Engineer: The target is a DUF2789 domain-containing protein from Pseudomonadota, possibly just one domain of it.

Target sequence: MPIHSPEFIERCASFSDLFEQLGLPSSPVQIADFITEHHPLPDEVLLADAPFWSTAQAQFLREQKQLDEPPWAILIDQLSAALRD

Starting minibinder: SAEHDARILAMVLRSAIHHEAQQAETIEALARLAEKLVEDVYREIKNPDLIKMGLRIVAEIVEKRLKELRAQ

Predicted complex (target, then binder):
Amino acid sequence: MPIHSPEFIERCASFSDLFEQLGLPSSPVQIADFITEHHPLPDEVLLADAPFWSTAQAQFLREQKQLDEPPWAILIDQLSAALRD
Amino acid sequence: SAEHDARILAMVLRSAIHHEAQQAETIEALARLAEKLVEDVYREIKNPDLIKMGLRIVAEIVEKRLKELRAQ
């Protein structure tokens, strides 16, 4: 059963929050270094299927993408685009 | 390429700085944040051109947020 959070103010999330959730170094420079290191991700490879994730990281990315709820879905799409740019 | 790397860093910095600036709800909180952001740029970035870029991004976003808070 879903649990509702009454009167909860929606909080913006950032790439830093996403990387913390993934257990990764999460400063802006560290995030930029991660993207640079793994760029380019081929268009035919789903983000969650990329070889550089742990099993737990890939599962989180897959689950949050399927839920398609802010903030994670938006950030995951942005990360995917940045890795392919 | 160095141009691509700079563009990625700029995008990540803008996202992070904007997110933090939006959470500052007073001019005092924004001022403390601005000091922290400047310190972070110098601490984390070595390349002088990227430092200049980072400081410009901080100044731009902080000024925009300051105007929003003053308009309240």

Analyst: All structures and outcomes here are computed rather than measured, with changes in binding reflecting how a structure prediction model rates each variant's interface.

Engineer: The first trial puts leucine in place of Asp5, in the binder's first helix, where the aspartate only grazes the target's Thr36. What happens?

Analyst: The replacement is predicted to be neutral. Leu5 rests against the target's Ala32, and the binder's Leu9 picks up the target's Pro28, but this extra nonpolar contact apparently counts for little. The starting design remains the parent, the design on which the next replacement is made.

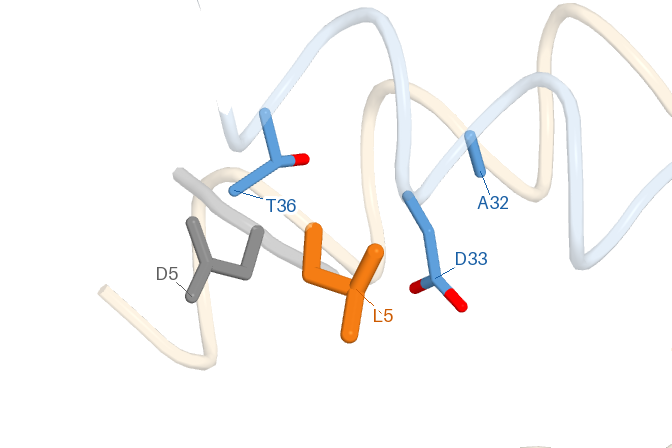
Leucine in place of Asp5 near the target's Ala32, Asp33 and Thr36, with the old side chain gray, the new one orange and target residues blue. Dashes in these pictures mark polar contacts in a single prediction; the text goes by what most predictions agree on, which may be fewer bonds.

Engineer: What about phenylalanine in place of Leu13, which lies against the target's Pro28 in the same helix?

Analyst: The binder is far less likely to bind, by the model, so Leu13 stays. The variant cannot be placed on the target with confidence, which leaves no contacts to interpret. A rigid aromatic ring may simply not fit where leucine does.

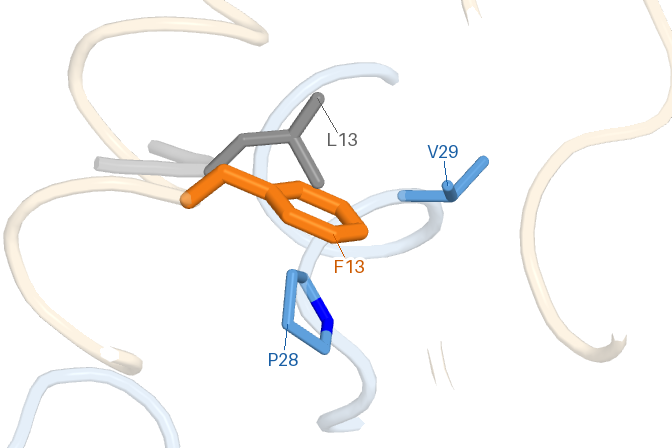
Phenylalanine in place of Leu13, with the target's Pro28 and Val29.

Engineer: Back at the position that grazes the target's Thr36, how does tyrosine in place of Asp5 fare?

Analyst: It is predicted to be strongly beneficial, and this variant becomes the parent. Tyr5 lies across the target's Ala32, Asp33 and Thr36 and hydrogen-bonds to Asp33. The binder's Leu9 and Met11 also gain the target's Pro28 and Ala82, respectively. Leucine removed the negative charge too, without benefit, so the likely advantage is a ring that covers the helix surface while offering a hydrogen bond.

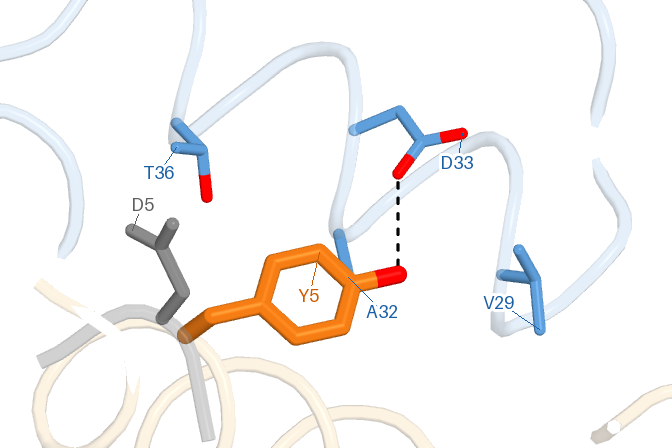
Tyrosine in place of Asp5, with the target's Val29, Ala32, Asp33 and Thr36.

Engineer: And glutamine in place of Glu20, a first-helix residue with no lasting target contact?

Analyst: The model sees essentially no change, and the parent stands. Gln20 also stays clear of the target, so the charge here probably matters little to the interface.

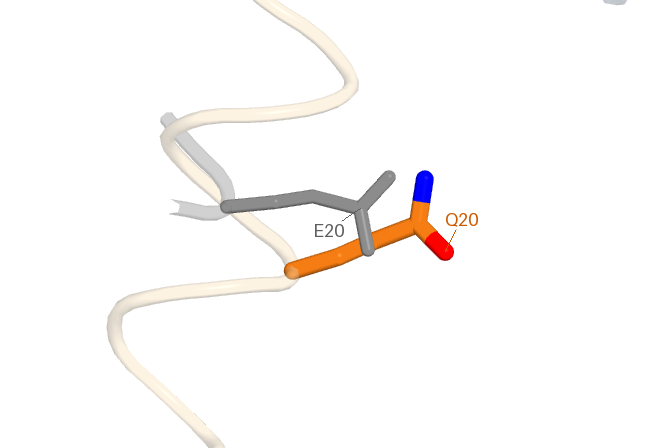
Glutamine in place of Glu20, with no target residue near enough to draw.

Engineer: The binder's second helix takes glycine in place of Glu39, which has no regular partner on the target. Does that matter?

Analyst: Binding is predicted to be about the same, and Glu39 is kept. Gly39 makes no consistent contact either. Glycine tends to destabilize helices, though, and a neutral interface prediction says little about that cost.

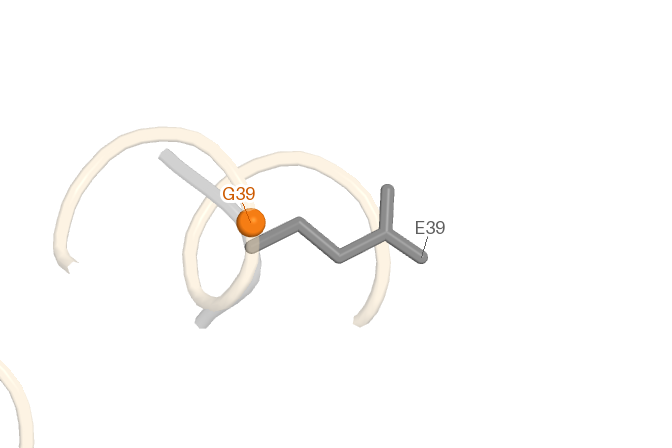
Glycine in place of Glu39, with no target residue close enough to show.

Engineer: What of glutamate in place of Gln23, a first-helix residue that makes no persistent contact with the target?

Analyst: That is predicted to be neutral, leaving the parent as it is. The target's Arg11 is in the vicinity, but Glu23 forms no stable pairing with it. Opposite charges in the same neighborhood do not guarantee a salt bridge.

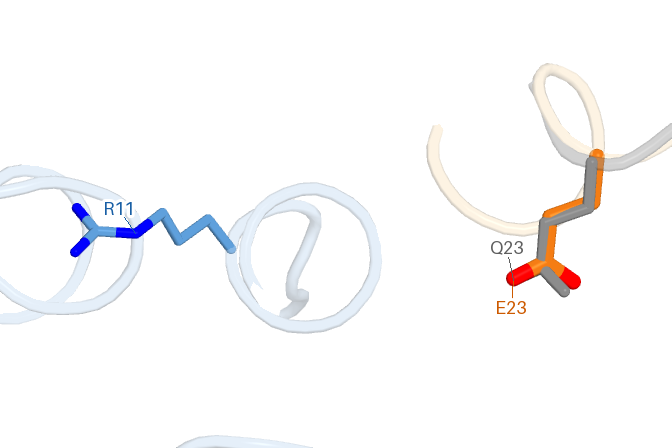
Glutamate in place of Gln23, with the target's Arg11.

Engineer: In the second helix, Glu44 brushes the target's Ser27, Pro28 and Val29. How does histidine in place of Glu44 do?

Analyst: By the model, the binder is less likely to bind, and the replacement is dropped. His44 retains only a faint touch on Val29. Glutamate may suit the start of that target helix, where a negative charge is often favorable, but such light contacts do not settle the cause.

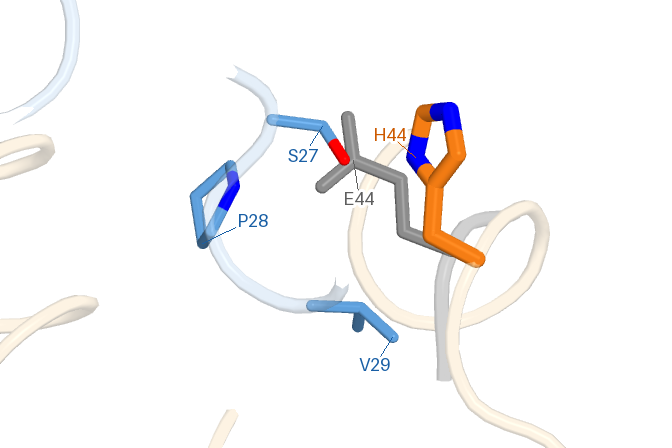
Histidine in place of Glu44, with the target's Ser27, Pro28 and Val29.

Engineer: Next is leucine in place of Val12, a first-helix residue nestled against the target's Pro28 and Ile31.

Analyst: The prediction is deleterious, so valine remains. Leu12 keeps those partners and adds the target's Phe15 and Ala32. However, the binder's Met11 loses the target's Ala82, and the binder's Ser15 no longer sits snugly against Phe15. The longer side chain may prop the helix away from the surface at its neighbors' expense.

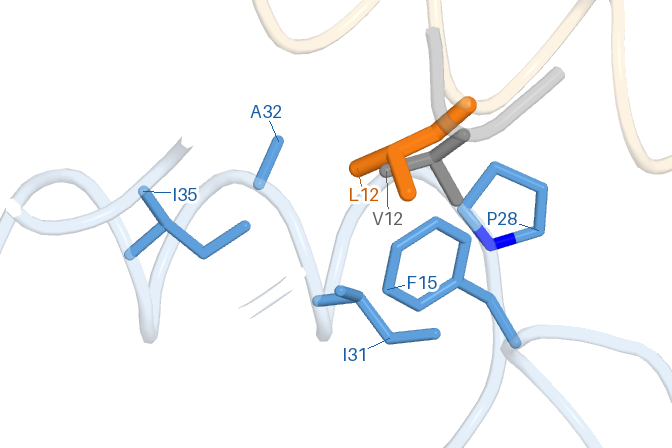
Leucine in place of Val12, with the target's Phe15, Pro28, Ile31, Ala32 and Ile35.

Engineer: The binder's Ser15, one helical turn along, touches the target's Phe15 and hydrogen-bonds to its backbone. What does asparagine in place of Ser15 do?

Analyst: It makes the binder more likely to bind, by the model, and joins Tyr5 in the parent. Asn15 preserves both interactions and also reaches the target's Ser14. The binder's Leu9 and Met11 lose their contacts with the target's Pro28 and Ala82, yet a compact amide seems to fit this site well enough to compensate.

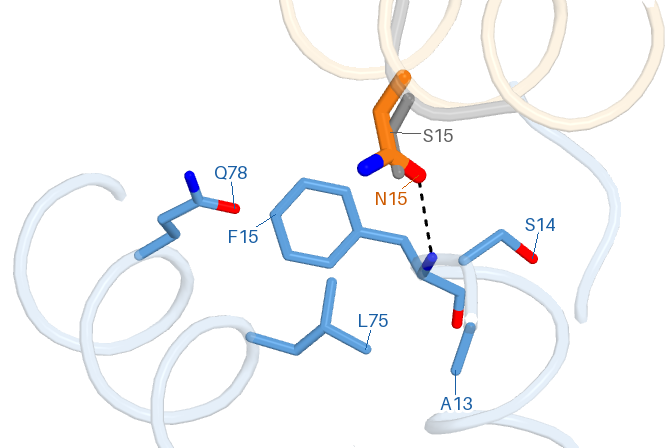
Asparagine in place of Ser15, with the target's Ala13, Ser14, Phe15, Leu75 and Gln78.

Engineer: With Asn15 present, the binder's Val12 still meets the target's Pro28 and Ile31. How does leucine in place of Val12 fare on this parent?

Analyst: Again it is predicted to be deleterious and is not kept. Leu12 adds the target's Phe15 and Ala32 as before, and the binder's Leu9 regains Pro28. The contacts do not explain the decline, and the neighbors' earlier losses cannot be the whole story. The site may just prefer valine's smaller shape.

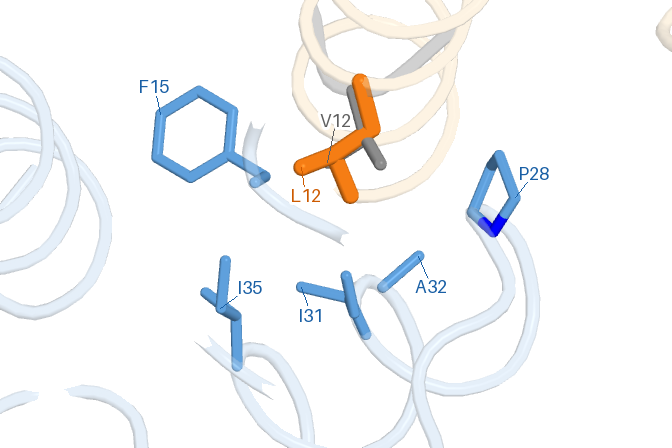
Leucine in place of Val12 in the Asn15 parent, with the target's Phe15, Pro28, Ile31, Ala32 and Ile35.

Engineer: The binder's Tyr5 covers the target's Ala32 and Thr36 and hydrogen-bonds to Asp33. What about arginine in place of Tyr5?

Analyst: The model rates that variant less likely to bind, so tyrosine stays. Arg5 forms a salt bridge with Asp33 but gives up Ala32 and Thr36, and the binder's Asn15 loses the target's Ser14. A flexible charge pair is probably a poor trade for a ring lying on the surface.

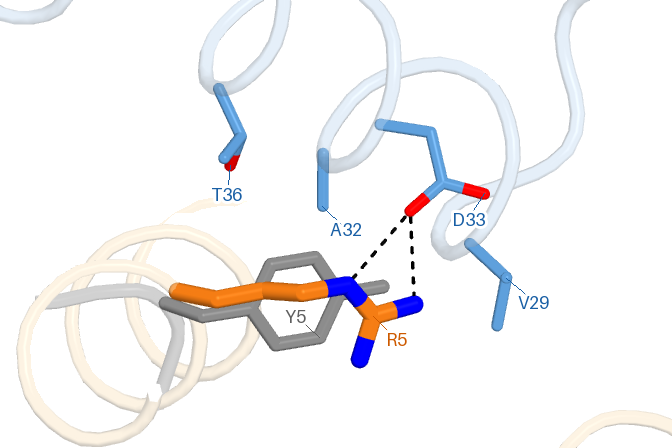
Arginine in place of Tyr5, with the target's Val29, Ala32, Asp33 and Thr36.

Engineer: In a binder loop, Ile45 just skims the target's Val29. What follows from serine in place of Ile45?

Analyst: The effect is predicted to be deleterious, and the parent is unchanged. Ser45 has no dependable target contact, although the binder's Glu44 settles against Val29. Isoleucine may provide useful nonpolar cover or support the loop's shape, though the contacts alone cannot say.

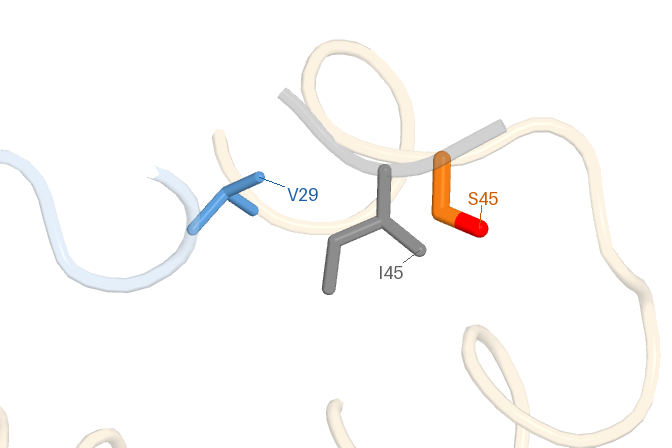
Serine in place of Ile45, with the target's Val29.

Engineer: And serine in place of Ala16, a first-helix residue in glancing contact with the target's Pro28?

Analyst: The binder is about as likely to bind as before, by the model, and alanine is retained. Ser16 touches Pro28 just as lightly. A hydroxyl presumably has little to offer a nonpolar proline ring.

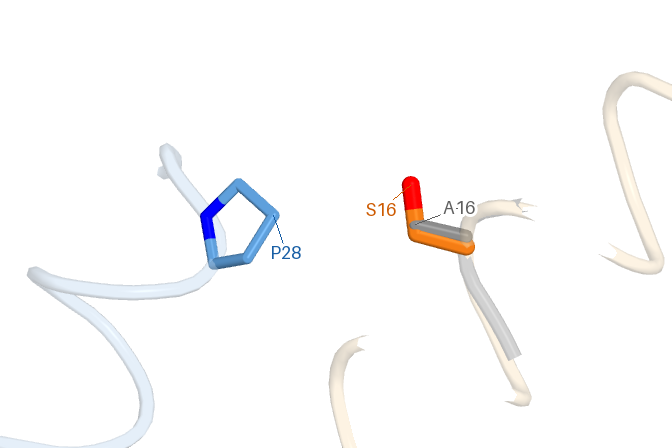
Serine in place of Ala16, with the target's Pro28.

Engineer: How about valine in place of Ala16, starting from that same light touch on the target's Pro28?

Analyst: This one is predicted to be beneficial, and Val16 enters the parent alongside Tyr5 and Asn15. It sits firmly against Pro28, and the binder's Leu9 recovers its contact with that proline. Valine's branched, nonpolar side chain probably fills space that alanine and serine leave open.

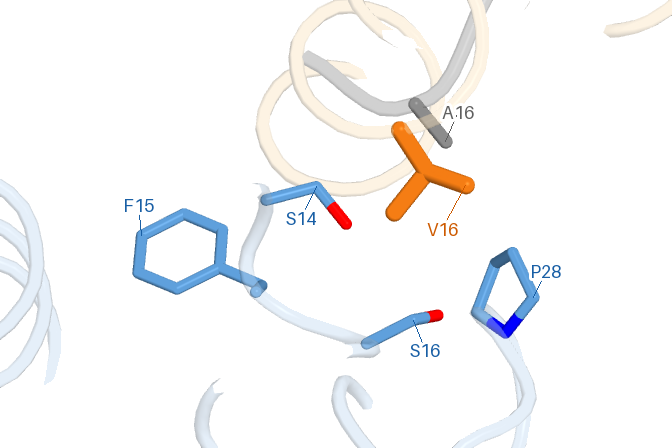
Valine in place of Ala16, with the target's Ser14, Phe15, Ser16 and Pro28.

Engineer: The binder's Val12 still rests on the target's Pro28 and Ile31. What happens with phenylalanine in place of Val12?

Analyst: Binding becomes less likely, by the model, and Val12 is kept. Phe12 extends to the target's Phe15 and Ile35, and the binder's Ile45 gains the target's Val29. But the binder's Met11 loses Phe15, and Tyr5 lies less closely against the target's Asp33. Together with the leucine results, this suggests that extra bulk here disturbs the fit even while touching more of the target.

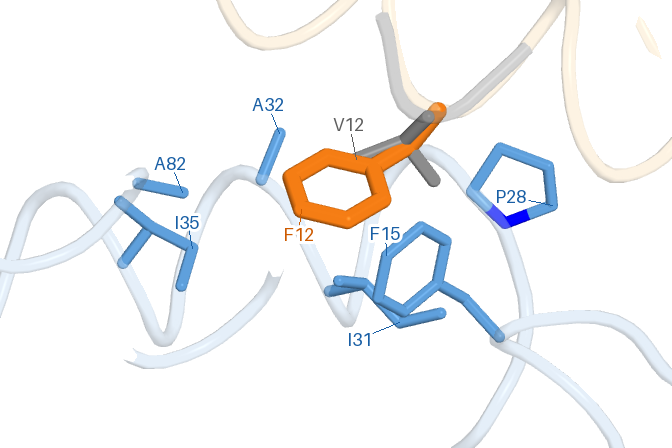
Phenylalanine in place of Val12, with the target's Phe15, Pro28, Ile31, Ala32, Ile35 and Ala82.

Engineer: What about histidine in place of Tyr5, which spans the target's Ala32, Asp33 and Thr36 and hydrogen-bonds to Asp33?

Analyst: The replacement is predicted to be neutral, so the parent keeps tyrosine. His5 covers less surface but retains the Asp33 hydrogen bond and the Thr36 contact. That combination, which leucine and arginine both lack, may be what this site rewards.

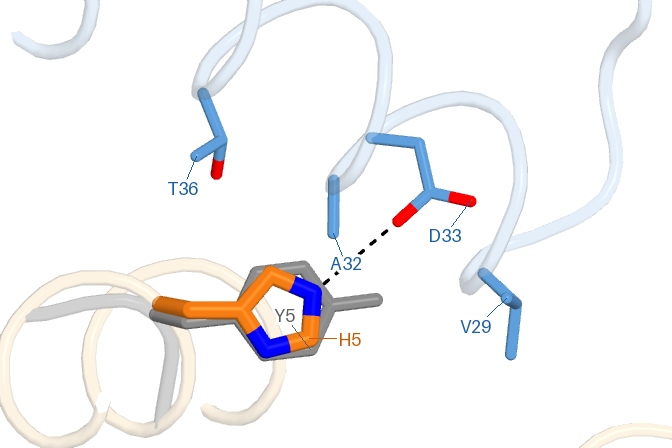
Histidine in place of Tyr5, with the target's Val29, Ala32, Asp33 and Thr36.

Engineer: The binder's Asn15 touches the target's Ser14 and Phe15 and hydrogen-bonds to the Phe15 backbone. How does arginine in place of Asn15 do?

Analyst: The model finds it strongly deleterious, and it is discarded. Arg15 still touches Phe15, but trades Ser14 and the backbone hydrogen bond for contact and a hydrogen bond with the target's Gln78. The binder's Leu9 also loses the target's Pro28. The long side chain appears to overshoot the backbone site that serine and asparagine use.

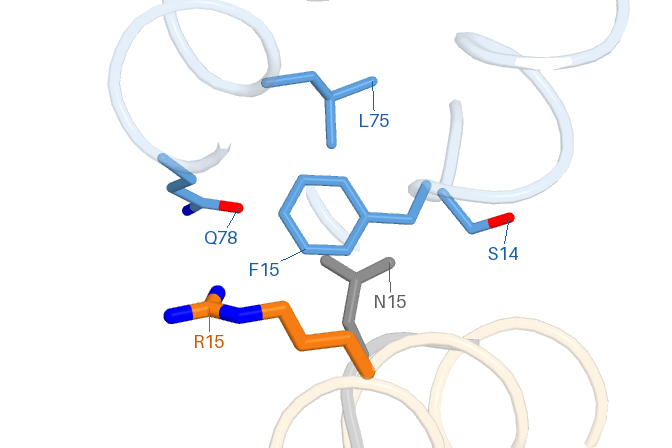
Arginine in place of Asn15, with the target's Ser14, Phe15, Leu75 and Gln78.

Engineer: And lysine in place of Asn15, from the same hold on the target's Ser14 and Phe15?

Analyst: It is predicted to be deleterious, though less severely than arginine, and Asn15 stays. Lys15 likewise touches Phe15 and hydrogen-bonds to the target's Gln78, giving up Ser14 and the backbone bond, while the binder's Leu9 loses Pro28. The binder's His19 and Gln23 gain hydrogen bonds to the backbone of the target's Arg11, which may soften the loss.

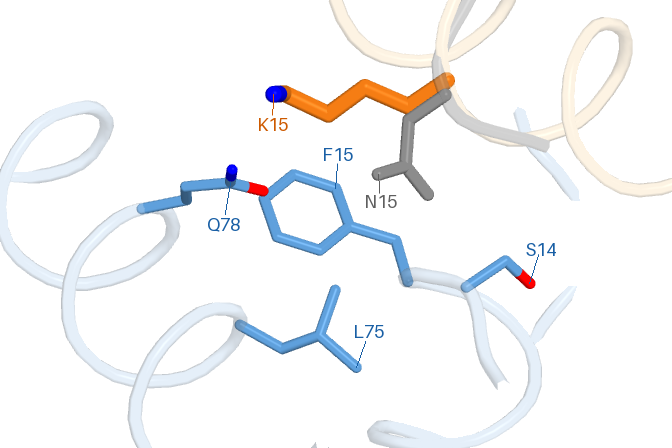
Lysine in place of Asn15, with the target's Ser14, Phe15, Leu75 and Gln78.

Engineer: Which design comes out best overall?

Analyst: The one carrying Tyr5, Asn15 and Val16. By the model, it is far more likely to bind than the starting design, and its interface is predicted with confidence.

Its sequence: SAEHYARILAMVLRNVIHHEAQQAETIEALARLAEKLVEDVYREIKNPDLIKMGLRIVAEIVEKRLKELRAQ

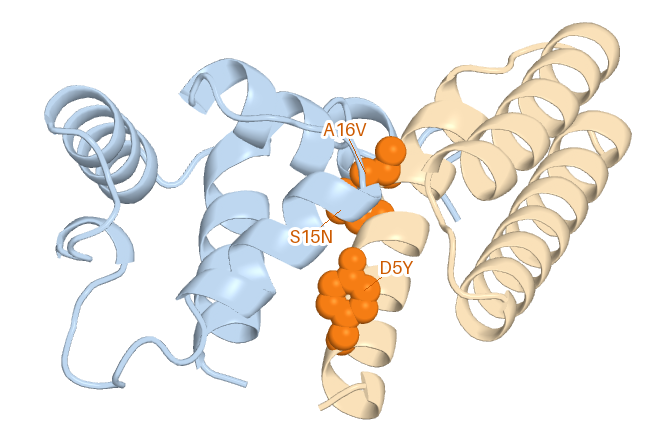
The whole final complex, with the target pale blue, the binder pale orange and the side chains that differ from the start as orange spheres.

Engineer: So what does this target want from a binder?

Analyst: The predictions favor a helix that presents a nonpolar face, with hydrogen bonds on either side. The binder's Leu9, Val12, Leu13 and Val16 gather around the target's Pro28, while Ile8 meets the target's Ala32 and Ile35, and Met11 meets Phe15. Toward the ends, the binder's His4 rests on the target's His39, and His19 on the loop from Cys12 to Ser14. Of these, binder positions 4, 8, 9, 11 and 19 are not varied, so their preferences remain open.

At binder position 5, the model prefers a ring that can hydrogen-bond to the target's Asp33 and touch Thr36, either tyrosine or histidine. Position 15 favors a short polar side chain that reaches the target's Phe15 backbone, with asparagine ahead of serine. Valine suits both 12 and 16. The predictions argue against enlarging Val12, an aromatic ring at 13, arginine at 5, long positive side chains at 15, and trading Glu44 for histidine or Ile45 for serine. Throughout, they reward a side chain that fits its site over one that merely touches more of the target.